# A minibinder against an unannotated Actinomycetes protein

A tyrosine juts from one strand of the target, an unannotated protein from an Actinomycetes bacterium. The starting 85-residue minibinder pairs a strand with that one and lays a helix against the ring. All structures and binding outcomes here are computational predictions, not measurements, and experiments might disagree.

Target: MGLSPAAEIVEIERVRTLDGLPTAVQTLCFPARLVPGLERVGLEDVSLYELLYSTYEIKPARCDYTLQAERAEILVAQHLEIDEGAPVLVGRERTVDGDERVICVGRIVHRGDAYRFTASLYRF

Starting binder: MRFRLTEGDLEINLKVPDDITEDEAIALVTLVAIDFFFDRHGGGYSDEPELEINIFQRGRNYTIIIERVDTGDESVWKAVLLPPN

Backbone model:
Amino acid sequence: MGLSPAAEIVEIERVRTLDGLPTAVQTLCFPARLVPGLERVGLEDVSLYELLYSTYEIKPARCDYTLQAERAEILVAQHLEIDEGAPVLVGRERTVDGDERVICVGRIVHRGDAYRFTASLYRF
Amino acid sequence: MRFRLTEGDLEINLKVPDDITEDEAIALVTLVAIDFFFDRHGGGYSDEPELEINIFQRGRNYTIIIERVDTGDESVWKAVLLPPN
Repeated sequence: MGLSPAAEIVEIERVRTLDGLPTAVQTLCFPARLVPGLERVGLEDVSLYELLYSTYEIKPARCDYTLQAERAEILVAQHLEIDEGAPVLVGRERTVDGDERVICVGRIVHRGDAYRFTASLYRF
Repeated sequence: MRFRLTEGDLEINLKVPDDITEDEAIALVTLVAIDFFFDRHGGGYSDEPELEINIFQRGRNYTIIIERVDTGDESVWKAVLLPPN
């Protein structure tokens, strides 16, 4: 747990879309003292990192991130427009600044069938 | 399986399942890199021509260059894994 259970938090939720289709749901929790007023900012199409730096003087420096396959729970399924129990990839993050202060803990859920990457990965 | 990704001043320590192939792991690393692009650019179109991600695994350094193929279509990405130095 990156945050004290007694601390006030600000929770934000963003849905990534691709051509109008929801592809990922991002939930981020910040210590409320670090980000006063963040809950009132419209975050659609906003650079979160720019906002953290310009408004709150917070610069993310290191993120510990775990990715694993899971099944969609009902609320996630509703946000992603998929069936409950559908396969998803879940990323869990813990982000600190340059002083090792925890700035956020987060969860990103990707629907398993939403992406078609047009990529060539070459080893030279 | 663990990767250390860097982009500018940001370090990402990524853990993925051990039971996947190296190619699958690279694809997952690319997905994570795109997630942080979203946080940096708000999910909208950007004039940035490419995203360079440095990956450290098992004492080796790799670089992935991720670039957009079509102006205004942010869902189309080309990723190139550069050889280690």

That tyrosine is target Y65. Below, target residues are labelled as such, and all others belong to the binder. Each mutant is made from, and compared with, the best design so far.

## The helix and its neighbors

With L10→I, V32→A and F38→W, the mutant is expected to be a much weaker binder. L10 rests on target P60 and A61, V32 covers target Y65, and F38 grazes target R16. Alanine may leave the tyrosine underpacked, but no reliable pose emerges to confirm this.

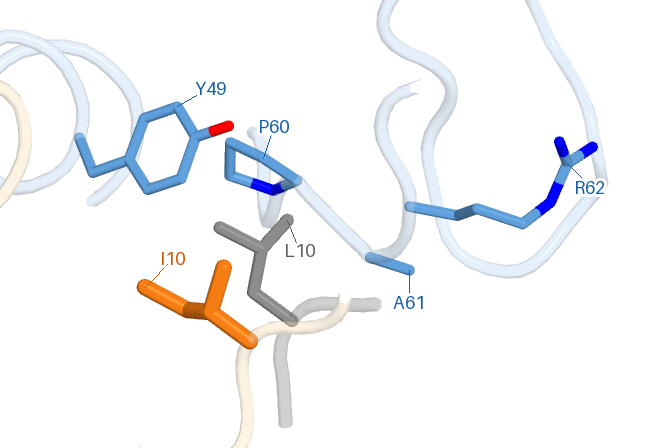
L10→I near target P60 and A61, with the old side chain gray, the new one orange and target residues blue. Only one of the repeated predictions is pictured each time, with dashes for its possible hydrogen bonds; only those that persist from model to model count as bonds in the text.

L31→T, R40→T and G42→N leave predicted binding about the same. T31 gives up leucine's packing against target H110 and F117, T40 only brushes target S47 and Y49, and N42 makes no lasting contact. New packing by L10 and L28 may compensate.

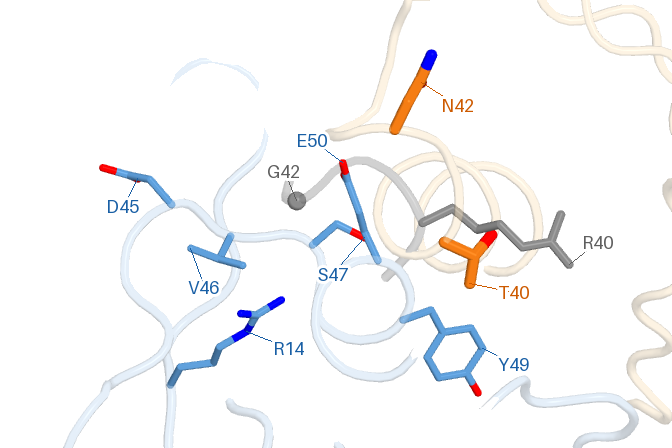
R40→T and G42→N near target V46, S47 and Y49.

The combination E22→G, D35→W and V80→I is computed to be highly unfavorable, and it cannot be placed reliably. D35 forms a salt bridge with target R16 and a hydrogen bond with target Y65, so a bulky, neutral ring probably suits that spot poorly. Glycine may also loosen the helix.

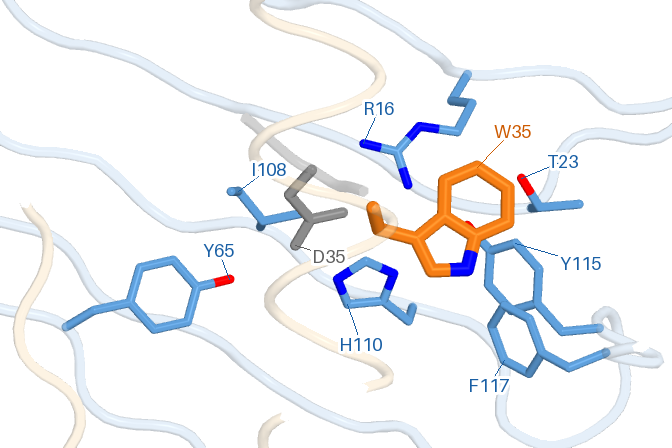
D35→W laid onto the earlier pose, near target R16, Y65 and H110.

F38→I, D39→E and D47→N give what is expected to be a stronger binder. D39 sat near the like charge of target E93. The longer E39 keeps the hydrogen bond to target Q26 and forms salt bridges with target R14 and R16. I38 settles against target R16, while N47 stays clear. Better charge pairing plausibly helps, though no swap is isolated. This becomes the best design so far.

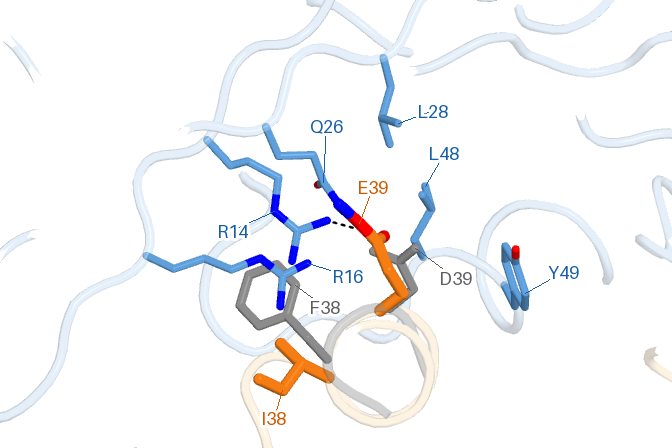
D39→E and F38→I near target R14, R16 and Q26.

A much weaker binder is expected from V16→W, P17→F and E39→F. No dependable pose is found. V16 and P17 only skim target L67, and large rings may not fit there. Phenylalanine also cannot replace E39's salt bridges.

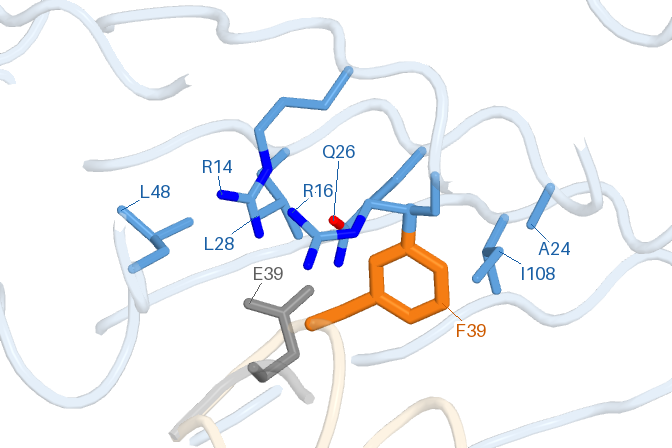
E39→F near target R14, R16 and Q26.

L28→E, F36→Y and R40→Y are computed to be very unfavorable, leaving the pose uncertain. L28 lies against target L67 and Y115, F36 against target Y49, C63 and Y65, and R40 against target Y49. Burying a new hydroxyl at position 36 is one possible cost.

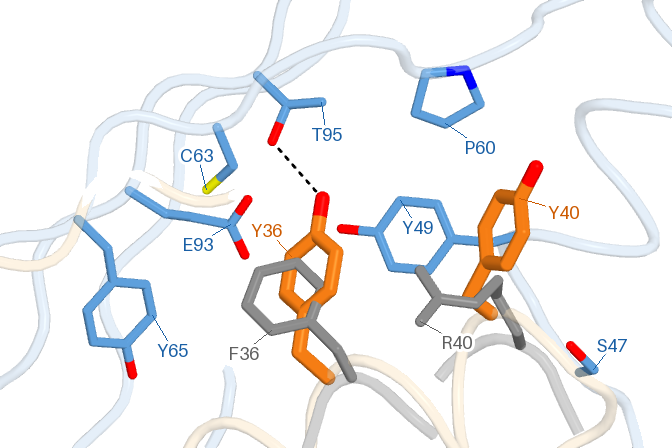
R40→Y and F36→Y near target Y49, C63 and Y65.

## The strands and the loop after the helix

The mutant carrying E52→D, F56→Y and L81→F is expected to be a much stronger binder. Y56 lies against target Y122 and F124, where F56 had no stable contact. Neither D52 nor F81 engages the target.

The binder also repositions. A79 loses its backbone pairing with target S120, I34 meets target F117, and G43 and G44 hydrogen-bond to target D45. In this pose, the strand carrying Y56 pairs with target S120 through F124. The gain may reflect this whole arrangement, which is carried forward as the best design so far.

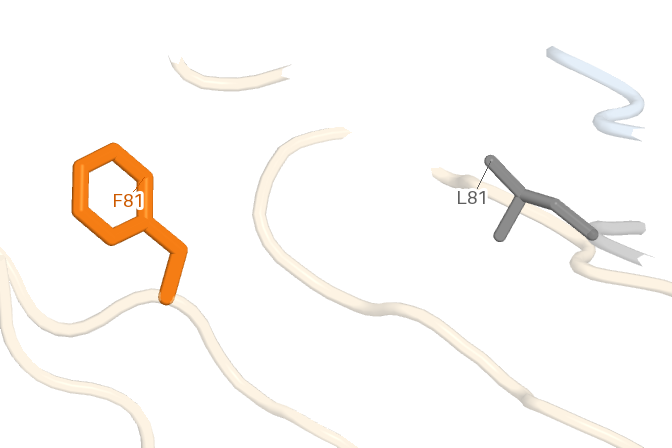
L81→F with the old binder laid onto the new pose, and no target residue close enough to draw.

P17→H, E39→S and R58→K are computed to be strongly unfavorable, with no trustworthy pose. Serine lacks the charge that pairs E39 with target R14, a likely cost. The other swaps alter a light touch on target L67 and Q68 and R58's packing against target F124.

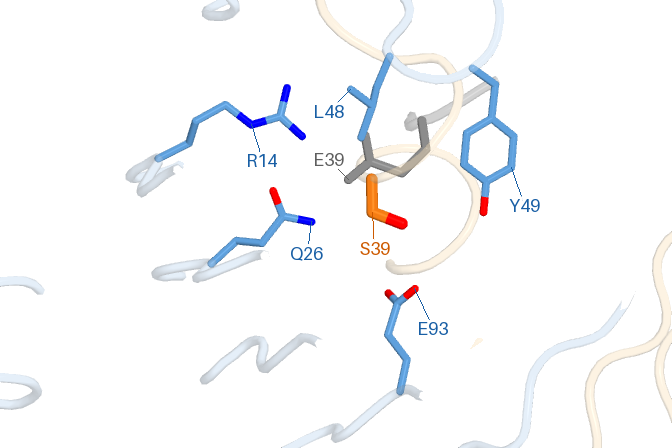
E39→S laid onto the earlier pose, near target R14, Q26 and Y49.

For K15→I, L28→D and E39→D, the computed effect is roughly neutral. I15 keeps the backbone bonds to target Y65 and L67, and D28 adds a hydrogen bond to target Y115. D39 retains the salt bridge to target R14, though it sits near target E93. Either acid seems workable in this pose.

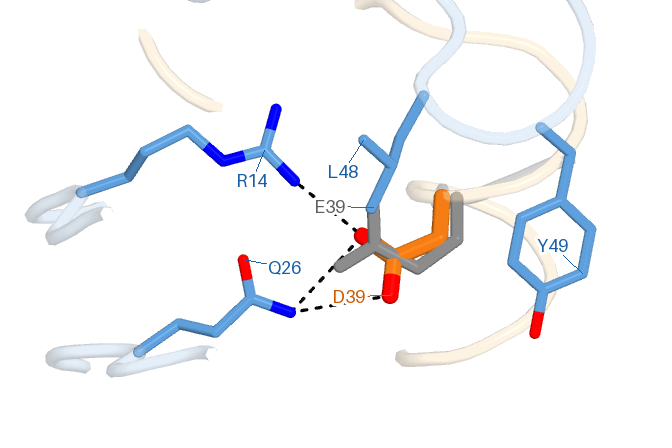
E39→D near target R14, Q26 and Y49.

E11→R, E48→F and I55→H should make a far weaker binder, according to the model. R11 keeps its backbone pairing, but the binder shifts. F48 loses glutamate's bonds to target R16, T17 and T23, and H55 loses isoleucine's contacts along target A119 through Y122. Either loss could matter.

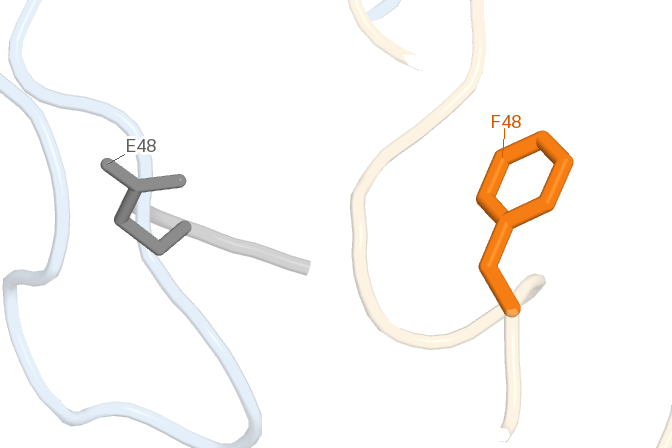
E48→F with the old binder laid onto the new pose, and no target residue close enough to draw.

Swapping P17→I, I38→Q and R58→A is computed to be highly unfavorable. I38 leans on target R16 and R58 on target F124, and a polar amide and a short methyl group may be poor substitutes. Without a reliable pose, the cause stays open.

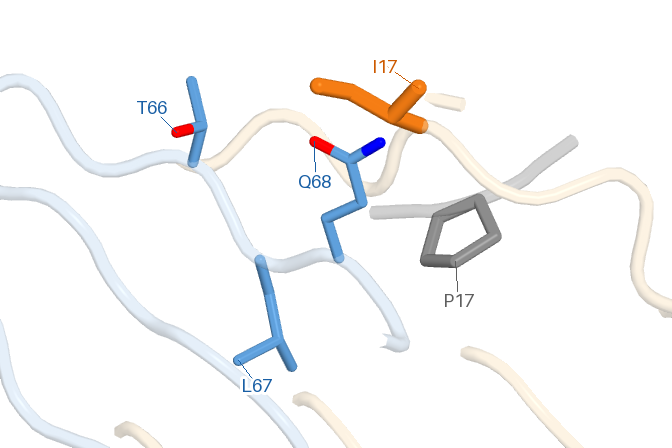
P17→I near target T66, L67 and Q68.

With V16→Y, F36→I and Y45→S, a much weaker binder is expected, and its placement is uncertain. F36 contacts target Y49 and Y65, while Y45 spreads across target R14, V15, R16, Q26 and E44. Removing these rings probably sacrifices broad packing.

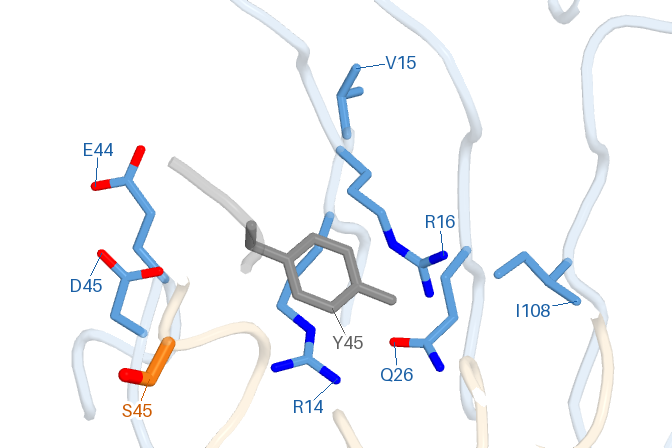
Y45→S laid onto the earlier pose, near target R14, R16 and Q26.

E11→R, G43→A and Q57→N are computed to be very unfavorable and yield no convincing pose. G43 pairs with target D45 and may need glycine's flexibility. Asparagine may fall short of Q57's hydrogen bond to target R123, and R11 brings positive charge near target R62.

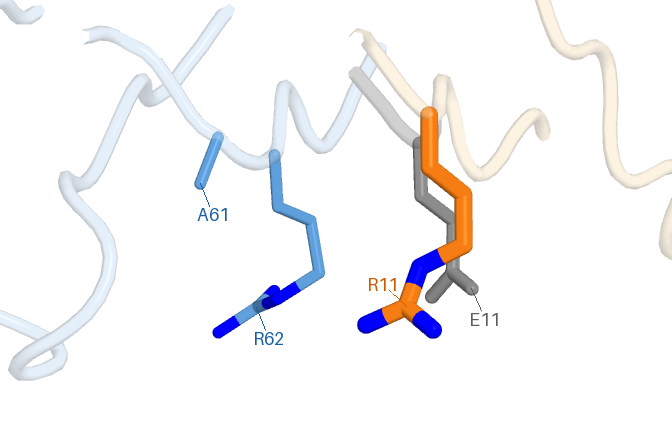
E11→R near target A61 and R62.

## The contacts around the target's arginines

The mutant with D23→Y, I38→V and G42→Y is expected to bind far more weakly. Y23 trades a salt bridge to target R123 for packing against target L121, V38 loses touch with target R16, and Y42 only grazes target S47. The binder moves, perhaps because both arginine contacts are gone.

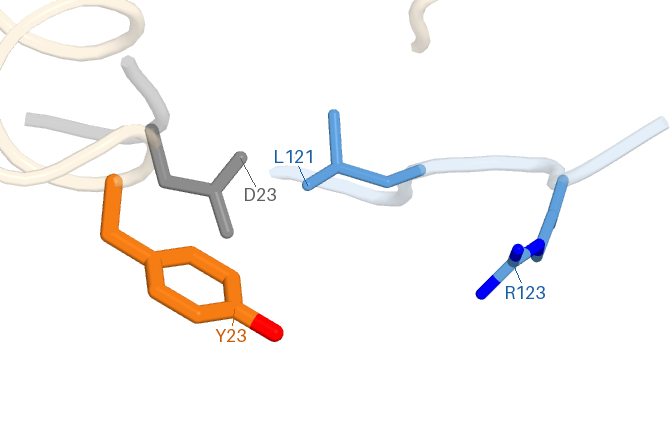
D23→Y near target L121 and R123.

L14→M, E48→N and I55→S are computed to be unfavorable. M14 contacts target L67 instead of Y65. N48 still touches target L18 but loses the salt bridge to target R16. S55 keeps its backbone pairing but leaves target A119. Lost charge and thinner packing probably both contribute.

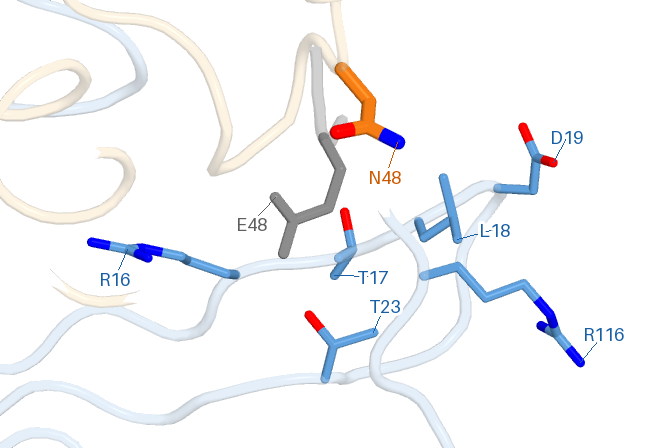
E48→N near target R16, L18 and T23.

K15→R, I53→V and Y56→F produce what is expected to be a much weaker binder. R15 preserves the strand pairing, but the pose changes. V53 loses isoleucine's contacts with target F117, A119 and S120, and F56 leaves target Y122 and F124. Phenylalanine also made no stable contact earlier, hinting that the hydroxyl matters, though the contacts do not show why.

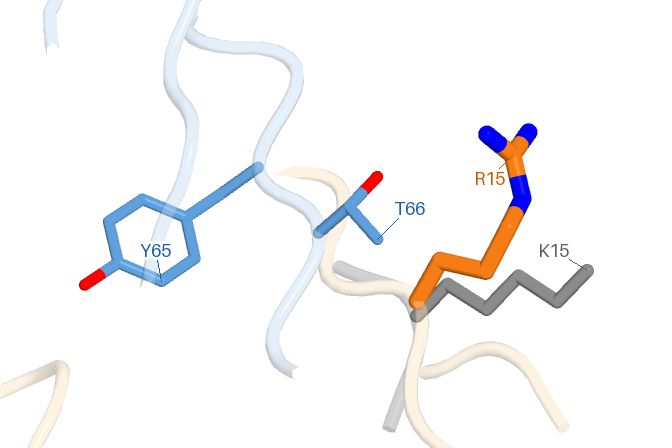
K15→R near target Y65 and T66.

The set V16→A, G44→K and E48→D is computed to be unfavorable. A16 still skims target L67, while K44 loses glycine's backbone bond to target D45. D48 keeps the salt bridge to target R16 but no longer reaches target L18 or T23, so length may matter alongside charge.

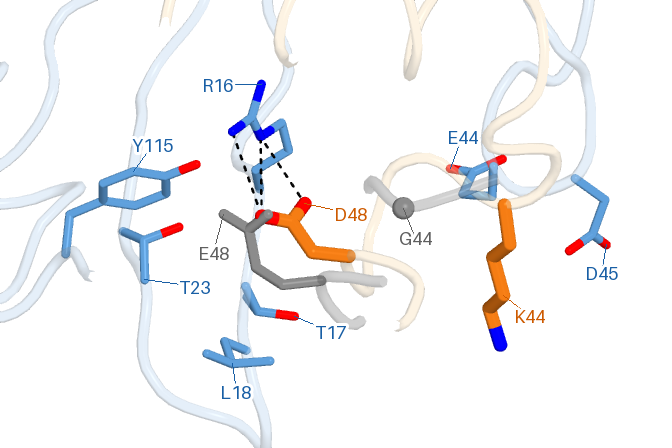
E48→D and G44→K near target R16, T23 and D45.

Expected binding hardly changes with K15→E, L31→Q and Y45→F. E15 keeps the backbone bonds, and Q31 holds target H110 while releasing F117. F45 loses contact with target Q26 but still covers target R14 through R16, suggesting the ring matters more than its hydroxyl. E48's salt bridge also disappears, so it seems dispensable here.

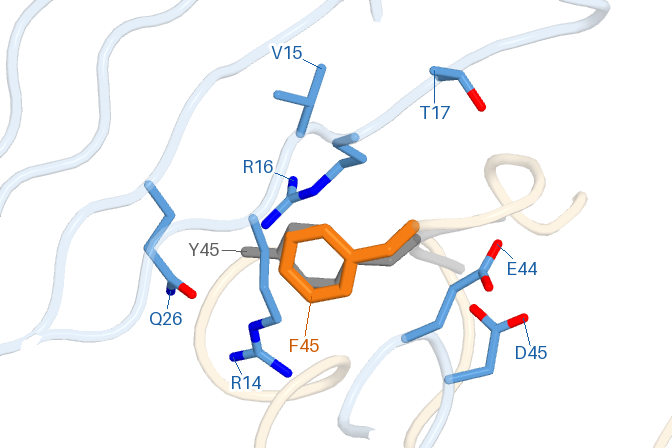
Y45→F near target R14, R16 and Q26.

K15→I, N47→V and Q57→T are computed to be strongly unfavorable. I15 keeps its pairing and was tolerated earlier, which points toward the other swaps. As the binder shifts, V47 loses asparagine's contacts with target L18 and D19, and T57 loses glutamine's bonds to target Y122, R123 and F124.

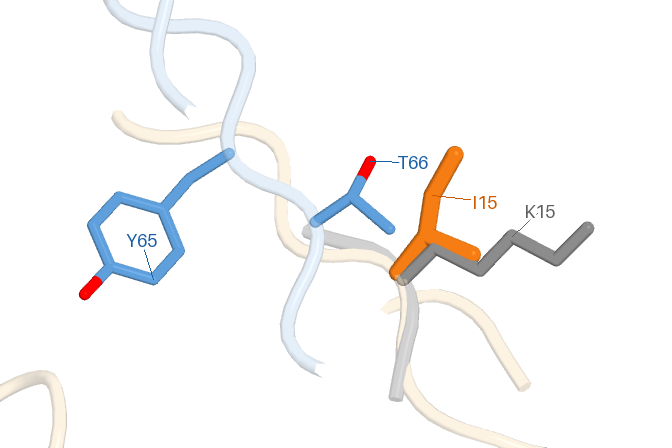
K15→I near target Y65 and T66.

## The whole interface

The best design overall carries F38→I, D39→E, D47→N, E52→D, F56→Y and L81→F. It is expected to be a much stronger binder than the starting design, and its interface is modelled with confidence.

Final binder: MRFRLTEGDLEINLKVPDDITEDEAIALVTLVAIDFFIERHGGGYSNEPELDINIYQRGRNYTIIIERVDTGDESVWKAVFLPPN

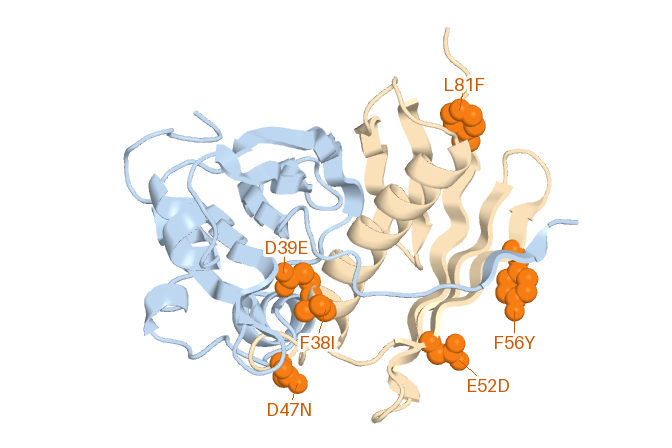
The final complex, with the target pale blue, the binder pale orange and side chains that differ from the start as orange spheres.

The predictions favor a binder that pairs with two target strands: residues 11 to 15 along target A61 through L67, and residues 53 to 57 along target S120 through F124. The first pairing accepts varied side chains at position 15. The second appears to prefer I53, I55, Y56 and Q57. Between them, nonpolar V32 and F36 cover target Y65, and I38 leans on target R16.

They also favor acids facing the target's arginines: D23 at target R123, D35 and E48 at target R16, and glutamate or aspartate at position 39 by target R14. The loop seems best with glycines at 43 and 44, an aromatic ring at 45 and asparagine at 47.

The models argue against replacing those acids with bulky or neutral residues, shortening the side chains at 48, 53, 55 and 57, or enlarging the loop glycines. Because every mutant combines swaps, each single-position preference remains an inference.